# Mutating an antibody Fv against a PTS IIB subunit

The target is the lactose/cellobiose-specific IIB subunit of a phosphotransferase system (PTS) from Bacillota.

Target sequence: MKKILIACGSGVATSTVANQKISAYLDEHGFAGKYKIEQCQVSEVVEKSGNVDFCVSTTLVSGDVKCPVLAGLPLLTGVGLDKLYASILEEMQK

Starting Fv, numbered sequentially along its heavy (H:) and light (L:) chains: VH: QVQLVQSGAEVKKPGASVKVSCKASGYTFSKSFIHWVRQAPGQGLEWMGYIFTSNGETKYNEKFKGKATMTSDTSASTAYMELSSLRSDDTAVYYCARYLGEGSRDRVYWGQGTTVTVSS VL: DIVMTQSPSTLSASVGDRVTITCKASQSIEDYLAWYQQKPGKAPKLLISDADTLQSGVPSRFSGSGSGTEFTLTISSLQPDDFATYFCQQVIDLPFTFGQGTKLEIK

The predicted pose of the binder on its target:
């Protein structure tokens, strides 16, 4: 069971879109029921990072983060999606 | 094949507005991102923002908030950008672009550009 | 905003030359960098994504390298079709930003 943290800078619609896209992708790639997603603000990432397997953040994250952080902006812009999804799959397989 | 065909050149007076269209074909227009980029004469490229065509969600470069309004019409497979309160420094070529991510390489497909000239 | 600075602004070279264009970011953009080619009156054409990934249909004489804050575009043996303006773009954070451009002229 992988724990995934999704961090967004602002906007409730932003984190909902990111969650929906990651969930759809993972379910289509054989991971249905094998992950849990928690959403948070970027300011909460350092605190929450010790309790998750990796983070996907739509804005830049700074500080002592205790998990891998993937750049999630492609979920909102469409630019770089293939690279992001490949990185997510890589984290799922660790 | 993916194509983005933009509306033709426009000549406007200061204070007017203009609406540039970007008609897409060769892919599923819904659930895609249309970006807008401008290029002033002899200048580099500036990213203006995007629209997500499924729900109309937009994100603007702060420089263009209040100047540009991005919309889309899924039934016509067309994105629009309206520029308001035109000034001479809005004279530029405006491009729409689709960044292709799903099921394909990270490709960018550009429209041919729309020249907007603002002169008194 | 992340500032992208290209050098040189203009580059004169002959067919067959090896040319290198540099792009510097004001902060780390990891490998979220694209290179574009633009000819007069035309839209930009994507050459390289992710700093070093050559796009389909782009000649193998084009290559990219770098990560973090410094990146290069290299053309190993310049051809007549390569005379154009080249732009880098960061895509790690909004607003997306481009370098000022490098005009590659025939010598």
């Amino acid at each position: 069971m992988k724990k995934i943290l999704i961090a967004c800078g602002s906007g409730v619609a932003t984190s909902t879109v990111a969650n929906q896209k990651i969930s759809a992708y993972l379910d289509e790639h054989g991971f249905a029921g094998k992950y849990k997603i928690e959403q948070c603000q970027v300011s909460e990432v350092v605190e929450k990072s010790g309790n998750v397997d990796f983070c996907v953040s739509t804005t830049l994250v700074s500080g002592d983060v205790k998990c891998p952080v993937l750049a999630g902006l492609p979920l909102l812009t469409g630019v770089g999606l293939d690279k992001l999804y490949a990185s997510i799959l890589e984290e799922m397989q660790k | 094949q993916v194509q983005l065909v933009q509306s033709g050149a426009e000549v406007k007076k200061p204070g007017a507005s203009v609406k540039v269209s970007c008609k897409a074909s060769g892919y599923t227009f819904s659930k895609s991102f249309i970006h807008w980029v401008r290029q002033a004469p002899g200048q580099g490229l500036e990213w203006m923002g995007y629209i997500f065509t499924s729900n109309g969600e937009t994100k603007y470069n702060e420089k263009f908030k209040g100047k540009a309004t991005m919309t889309s019409d899924t039934s016509a497979s067309t994105a629009y950008m309206e520029l308001s309160s035109l000034r001479s420094d809005d004279t530029a070529v405006y491009y729409c672009a689709r960044y292709l991510g799903e099921g394909s390489r990270d490709r960018v497909y550009w429209g041919q550009g729309t020249t907007v000239t603002v002169s008194s | 905003d992340i500032v992208m600075t290209q050098s040189p602004s203009t580059l004169s070279a002959s067919v067959g030359d090896r040319v290198t264009i540099t792009c510097k970011a004001s902060q780390s953009i990891e490998d979220y960098l694209a290179w574009y080619q633009q000819k007069p009156g035309k839209a930009p054409k994507l050459l390289i994504s992710d700093a070093d990934t050559l796009q389909s249909g782009v000649p193998s004489r084009f290559s990219g390298s770098g990560s973090g804050t410094e990146f290069t575009l290299t053309i190993s043996s310049l051809q007549p079709d390569d005379f154009a303006t080249y732009f880098c773009q960061q895509v790690i954070d909004l607003p997306f930003t481009f370098g000022q451009g490098t005009k590659l002229e025939i010598k």

All structures and binding effects here are computed, not measured.

## Step 1: L:Y32W

In the starting design, the first reference, L:Y32 of CDR-L1 rests against target A71. Tryptophan is predicted to improve binding and joins the reference. It keeps that contact and reaches target P74 and K83, probably because its larger ring covers more nonpolar surface. L:D50 gains a salt bridge to target K83, while H:Y99 leaves target G78.

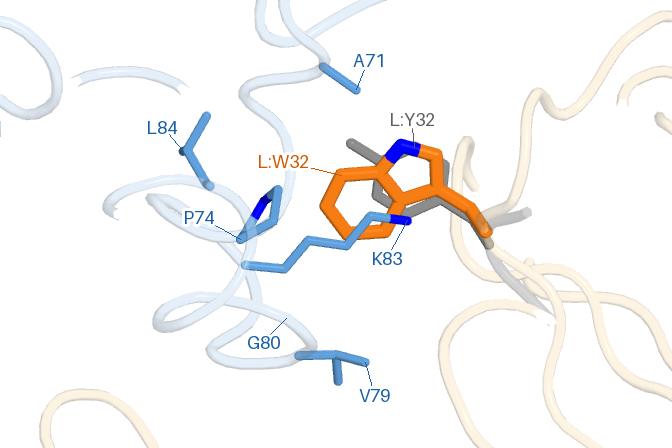
L:Y32W, with the old side chain gray, the new one orange, and target residues including A71, P74 and K83 blue. Each close-up shows one of several predicted models, with close polar atoms joined by dashes; a bond that most other predictions lack is treated as absent in the text.

## Step 2: L:D31Q

Next door, L:D31 forms a salt bridge with target K83. With glutamine, predicted affinity decreases, so aspartate stays. The variant has no reliable pose, but a neutral amide is plausibly a poorer partner for lysine than a carboxylate.

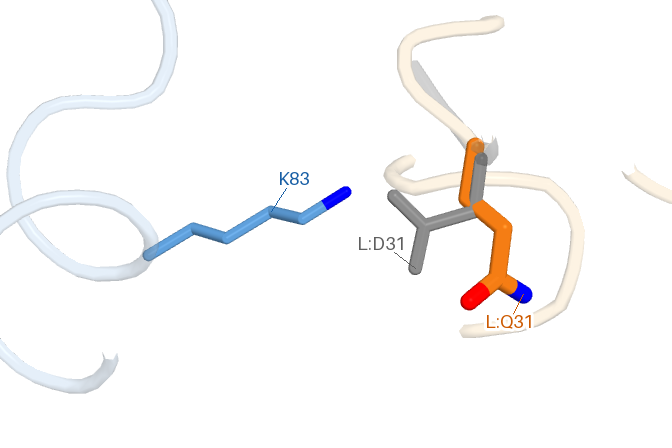
L:D31Q beside target K83.

## Step 3: H:H35N + H:D106Y + L:W32E

H:H35 in CDR-H1 hydrogen-bonds to the backbone of target T77, and H:D106 in CDR-H3 to that of target G80. L:W32 covers target A71, P74 and K83. The combination comes out far behind in the prediction and is dropped. Its placement is uncertain. Trading a broad ring for a charge may cost packing, but no single mutation can be blamed.

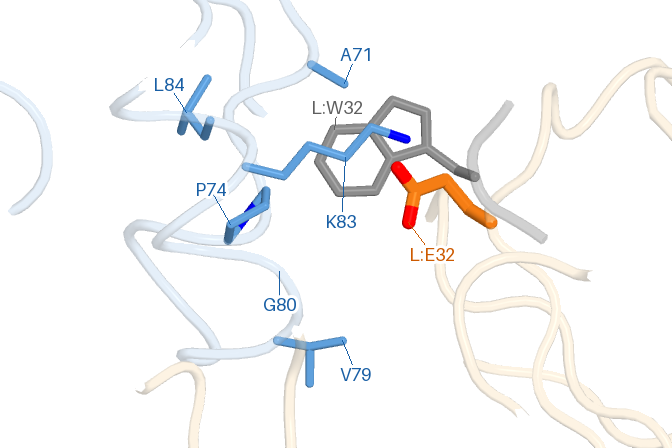
L:W32E with target A71, P74, K83 and their neighbors.

## Step 4: H:F33I + L:I92V + L:D93G

H:F33 in CDR-H1 lies across target L76, T77 and G78, while L:I92 and L:D93 in CDR-L3 touch target L60. This variant ranks far lower and is discarded. No dependable pose emerges. All three side chains shrink, so lost packing is a reasonable guess.

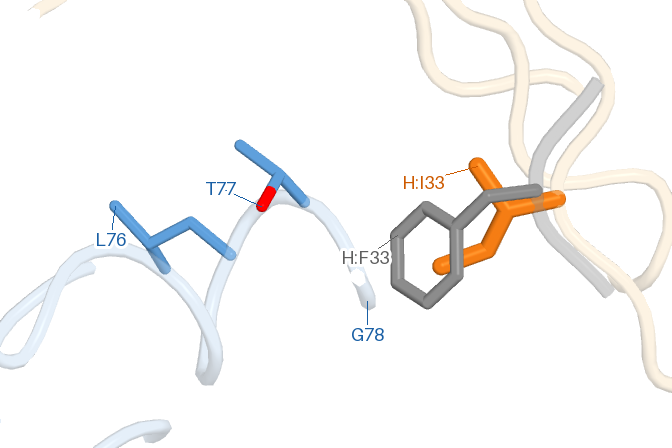
H:F33I, overlaid on the reference pose, with target L76, T77 and G78.

## Step 5: H:H35R

H:H35 both packs against target T77 and bonds to its backbone. The predicted effect of arginine is strongly negative, and histidine remains. The new contacts cannot be assigned, but a long, charged side chain may not fit where the compact ring sits.

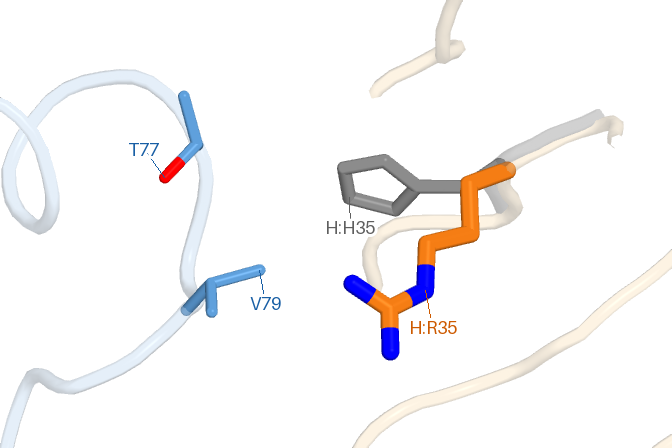
H:H35R, overlaid on the reference pose, with target T77 and V79.

## Step 6: H:G103H + H:R105Y + L:D93Y

The backbones of H:G103 and H:R105 in CDR-H3 hydrogen-bond to target D82, and L:D93 touches target L60. The set is predicted to impair binding and is not kept. L:Y93 spreads over target T58, T59 and L60, and L:I92 moves from target L60 to A71. However, neither mutated heavy-chain position still bonds to target D82, which may outweigh the added packing.

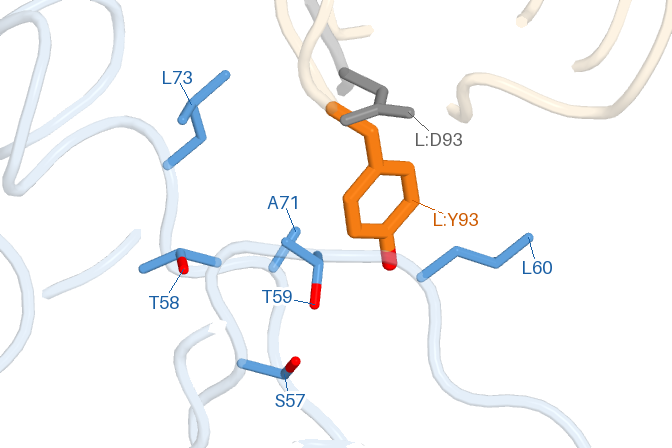
L:D93Y near target T58, T59 and L60.

## Step 7: H:G103S

Here H:G103, with its backbone bond to target D82, changes alone. Serine ranks lower, leaving the reference unchanged. It makes no steady target contact, H:F33 slips off target T77 and G78, and H:H35 loses its hydrogen bond. A change in loop shape may be disturbing how CDR-H1 sits.

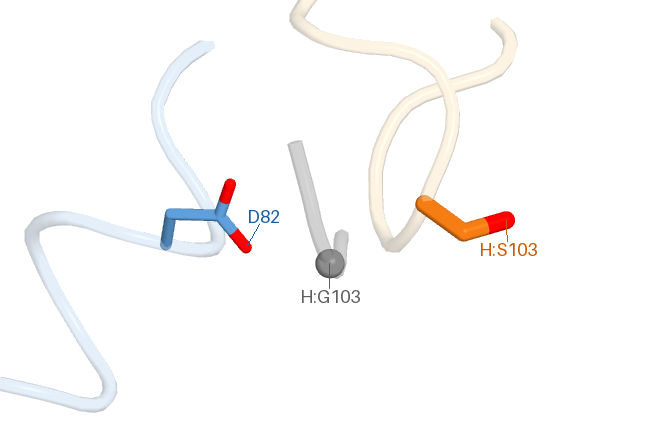
H:G103S beside target D82.

## Step 8: H:G101N

H:G101 in CDR-H3 only grazes target G78, L81 and D82. Asparagine comes out about level in the prediction and is not adopted. It bonds to the backbone of target G78 and meets target L81, but H:G103 loses its bond to target D82. Gain and loss may cancel.

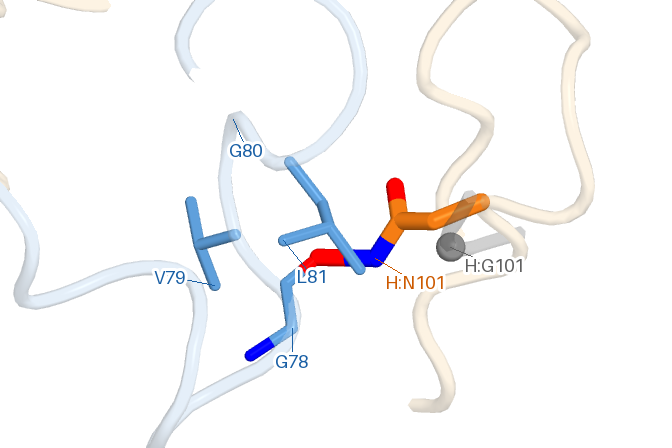
H:G101N with target G78 through L81.

## Step 9: H:F33Y

The ring of H:F33 covers target L76, T77 and G78. With tyrosine, predicted affinity increases, and this becomes the reference. The packing survives and a hydrogen bond to target K21 appears, although H:G103 loses its bond to target D82. The likely advantage is a hydroxyl that adds a polar contact without sacrificing the ring.

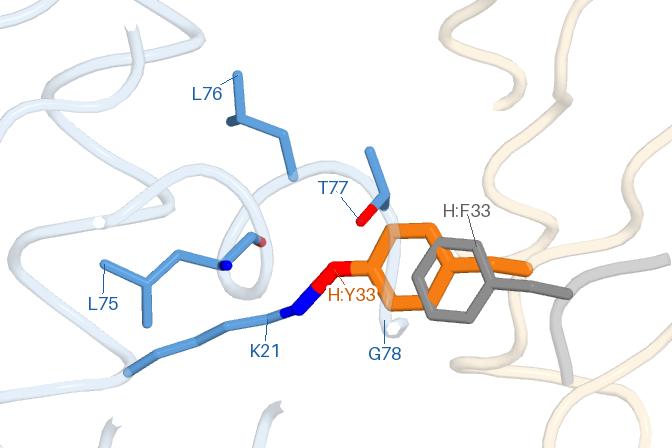
H:F33Y with target K21 and L75 through G78.

## Step 10: L:D31L

Leucine replaces L:D31, the salt-bridge partner of target K83. The variant ranks far lower and is set aside. It cannot be placed with confidence. Like glutamine, leucine removes the charge, and it also offers lysine no side-chain hydrogen bond, which may explain the large penalty.

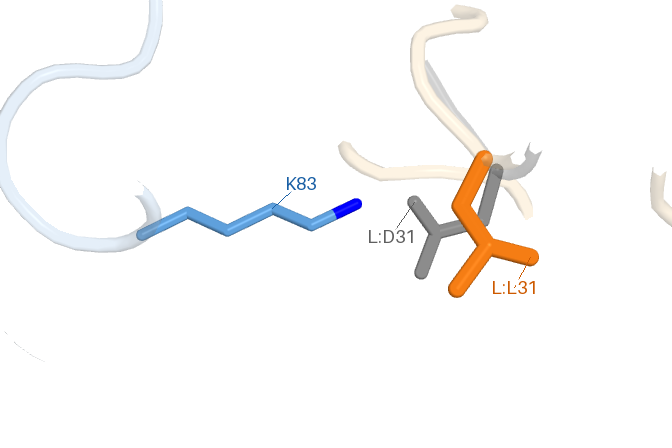
L:D31L beside target K83.

## Step 11: H:S104K

H:S104 in CDR-H3 hydrogen-bonds through its backbone to target D82. Predicted affinity is about the same with lysine, and the reference stands. The bond persists, presumably because it does not need the serine side chain.

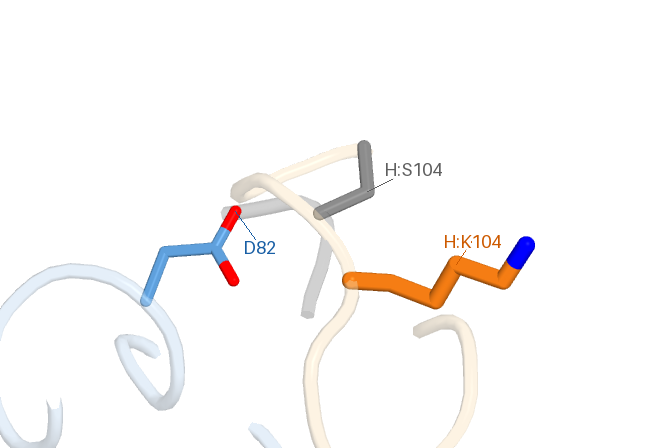
H:S104K beside target D82.

## Step 12: H:Y33I + H:S104D + H:R105F

H:Y33 bonds to target K21 and covers target L76 through G78, while the backbones of H:S104 and H:R105 bond to target D82. Predicted affinity decreases sharply, and none of the mutations is kept. The pose is unresolved. Losing the aromatic ring is a suspect, as in step 4, but neither step isolates it.

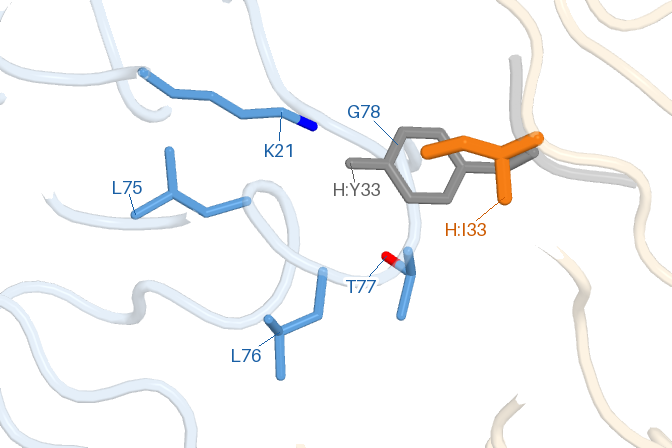
H:Y33I, overlaid on the reference pose, with target K21 and L75 through G78.

## Step 13: H:Y33L + H:Y99F + H:G103H

H:Y33 engages target K21 and L76 through G78. In CDR-H3, H:Y99 presses on target V79 and H:G103 brushes target D82. This set comes out far behind in the prediction and is rejected. The pose shifts: H:L33 and H:H103 scarcely reach the target, and H:F99 has no steady contact. H:H35 and H:Y50 also lose their bonds to the target backbone, suggesting that the mutations together unseat the heavy chain.

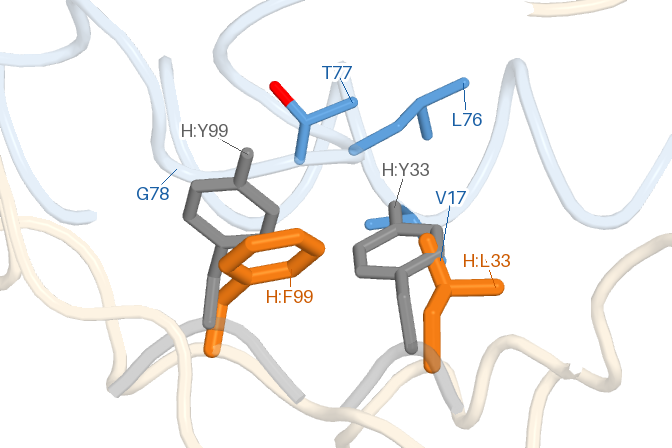
H:Y33L and H:Y99F, with the old binder overlaid on the new pose, near target V17 and L76 through G78.

## Step 14: H:Y99T

Now H:Y99, against target V79, is mutated alone. Threonine is predicted to impair binding severely, so tyrosine stays. No trustworthy pose results. The short, branched side chain probably cannot fill the ring's space.

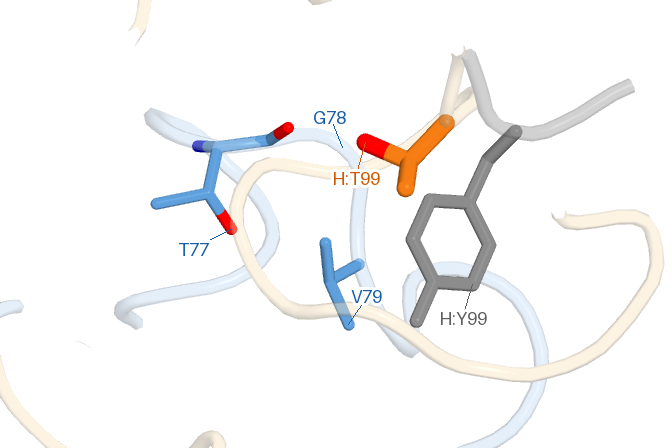
H:Y99T, overlaid on the reference pose, with target T77, G78 and V79.

## Step 15: H:G103P + H:V108P + L:F96L

In CDR-H3, H:G103 grazes target D82 and H:V108 has no steady target contact. L:F96 in CDR-L3 sits against target L73, T77 and V79. The predicted effect is positive, and all three mutations enter the reference.

H:P103 now meets target L81, H:P108 still lacks a steady contact, and L:L96 only skims target L73. H:Y33 gains a bond to the backbone of target L76, and L:I92 reaches target A71. The prolines may stiffen CDR-H3 in a useful shape, though the individual contributions are unknown.

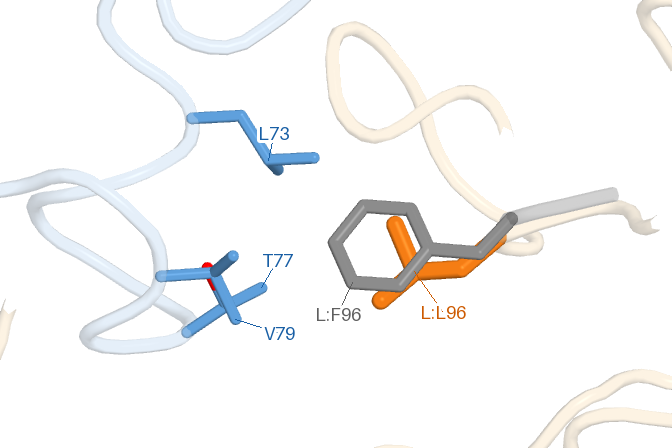
L:F96L with target L73, T77 and V79.

## Step 16: H:L100S + H:S104G + H:R105D

H:L100 in CDR-H3 shares a backbone-to-backbone hydrogen bond with target G80. In this reference, H:S104 and H:R105 lack steady target contacts. The variant comes out ahead in the prediction and is carried forward.

H:S100 disengages, the H:G104 backbone bonds to target D82, and H:D105 lightly touches the same residue. H:F52 reaches target V17, the H:G101 backbone bonds to target K21, and H:D106 bonds to the backbone of target D82. H:Y33 loses its bond to target L76, and L:D50 its salt bridge. The benefit plausibly comes from a rearranged loop, since the new side chains touch so little.

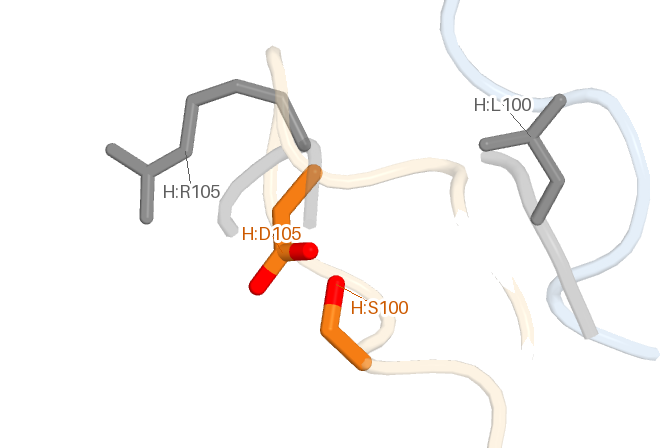
H:L100S and H:R105D, with the old binder overlaid on the new pose and no target residue close enough to draw.

## Step 17: H:G101E

H:G101 now bonds through its backbone to target K21. Glutamate ranks about the same, so glycine is retained. H:E101 packs against that lysine in place of the bond, L:D50 regains its salt bridge to target K83, and H:F52 leaves target V17. As in step 8, the exchanges appear to balance.

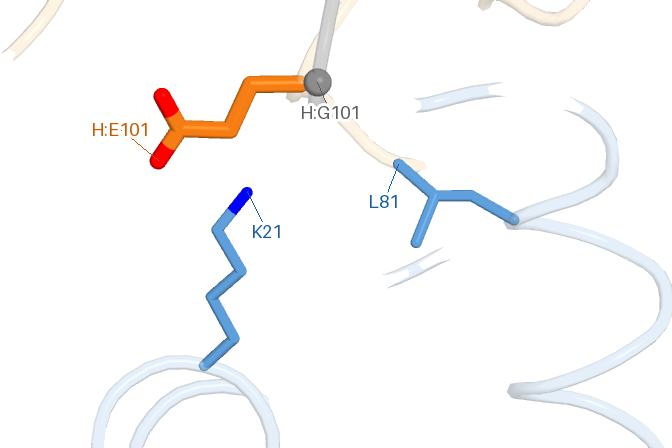
H:G101E with target K21 and L81.

## Step 18: H:Y50R + H:D105S + L:L96Y

H:Y50 in CDR-H2 bonds to the backbone of target L76 and lies against target L76 and T77. H:D105 and L:L96 lightly touch target D82 and L73, respectively. The predicted effect is negative, and the reference holds.

H:R50 keeps the bond but loses the packing, and H:S105 has no steady contact. L:Y96 covers target L73, T77 and V79 and bonds to the threonine. H:K59 reaches target L76, and CDR-H3 gains backbone bonds to target G80 and D82. However, H:F52, H:Y99 and H:G101 release target V17, G78 and K21, respectively. These mixed changes do not clearly explain the result.

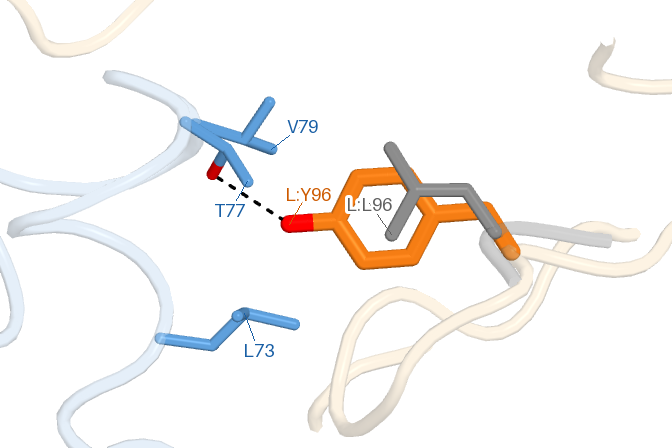
L:L96Y with target L73, T77 and V79.

## The resulting design

The best design comes from step 16 and ranks far higher than the start, with a confidently predicted interface. It carries H:F33Y + H:L100S + H:G103P + H:S104G + H:R105D + H:V108P + L:Y32W + L:F96L.

Final sequence: VH: QVQLVQSGAEVKKPGASVKVSCKASGYTFSKSYIHWVRQAPGQGLEWMGYIFTSNGETKYNEKFKGKATMTSDTSASTAYMELSSLRSDDTAVYYCARYSGEPGDDRPYWGQGTTVTVSS VL: DIVMTQSPSTLSASVGDRVTITCKASQSIEDWLAWYQQKPGKAPKLLISDADTLQSGVPSRFSGSGSGTEFTLTISSLQPDDFATYFCQQVIDLPLTFGQGTKLEIK

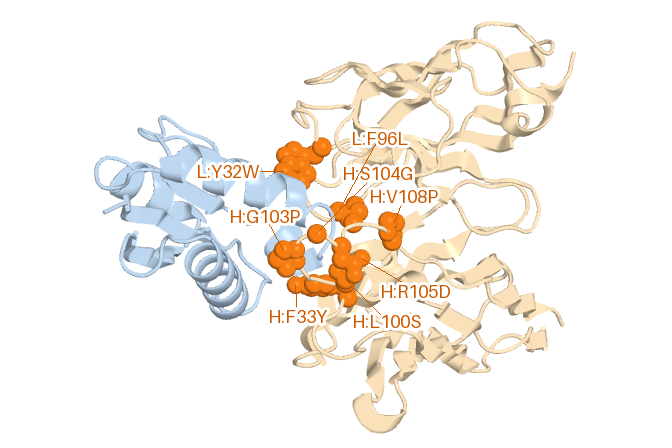
The final complex, with the target pale blue, the binder pale orange, and side chains that differ from the start as orange spheres.

## What this target wants from a binder

The predictions favor rings with hydrogen-bonding groups around the target's L75–V79 stretch, which offers both nonpolar surface and accessible backbone. Tyrosine suits H:33, H:50 and H:99, and histidine suits H:35. On the light chain, they favor tryptophan at L:32, spanning target A71, P74 and K83, beside a negative charge at L:31 for target K83. Aliphatic L:V91, L:I92 and L:L94 cover target V79, L60 and L73.

In CDR-H3, shape appears to matter. In the final model, H:P103 rests on target Y25 and Y85, the backbones of H:G101 and H:G104 bond to target K21 and D82, and H:D106 bonds to the target backbone. The retained loop mutations are supported only as groups.

The predictions argue against neutralizing L:D31, putting arginine at H:35, or shrinking H:Y99 to threonine. Aliphatic residues at H:33 also look unfavorable, though they appear only in combinations. Extra contacts at one position are not enough: the favored designs add theirs while keeping the heavy-chain rings seated on target L76–V79.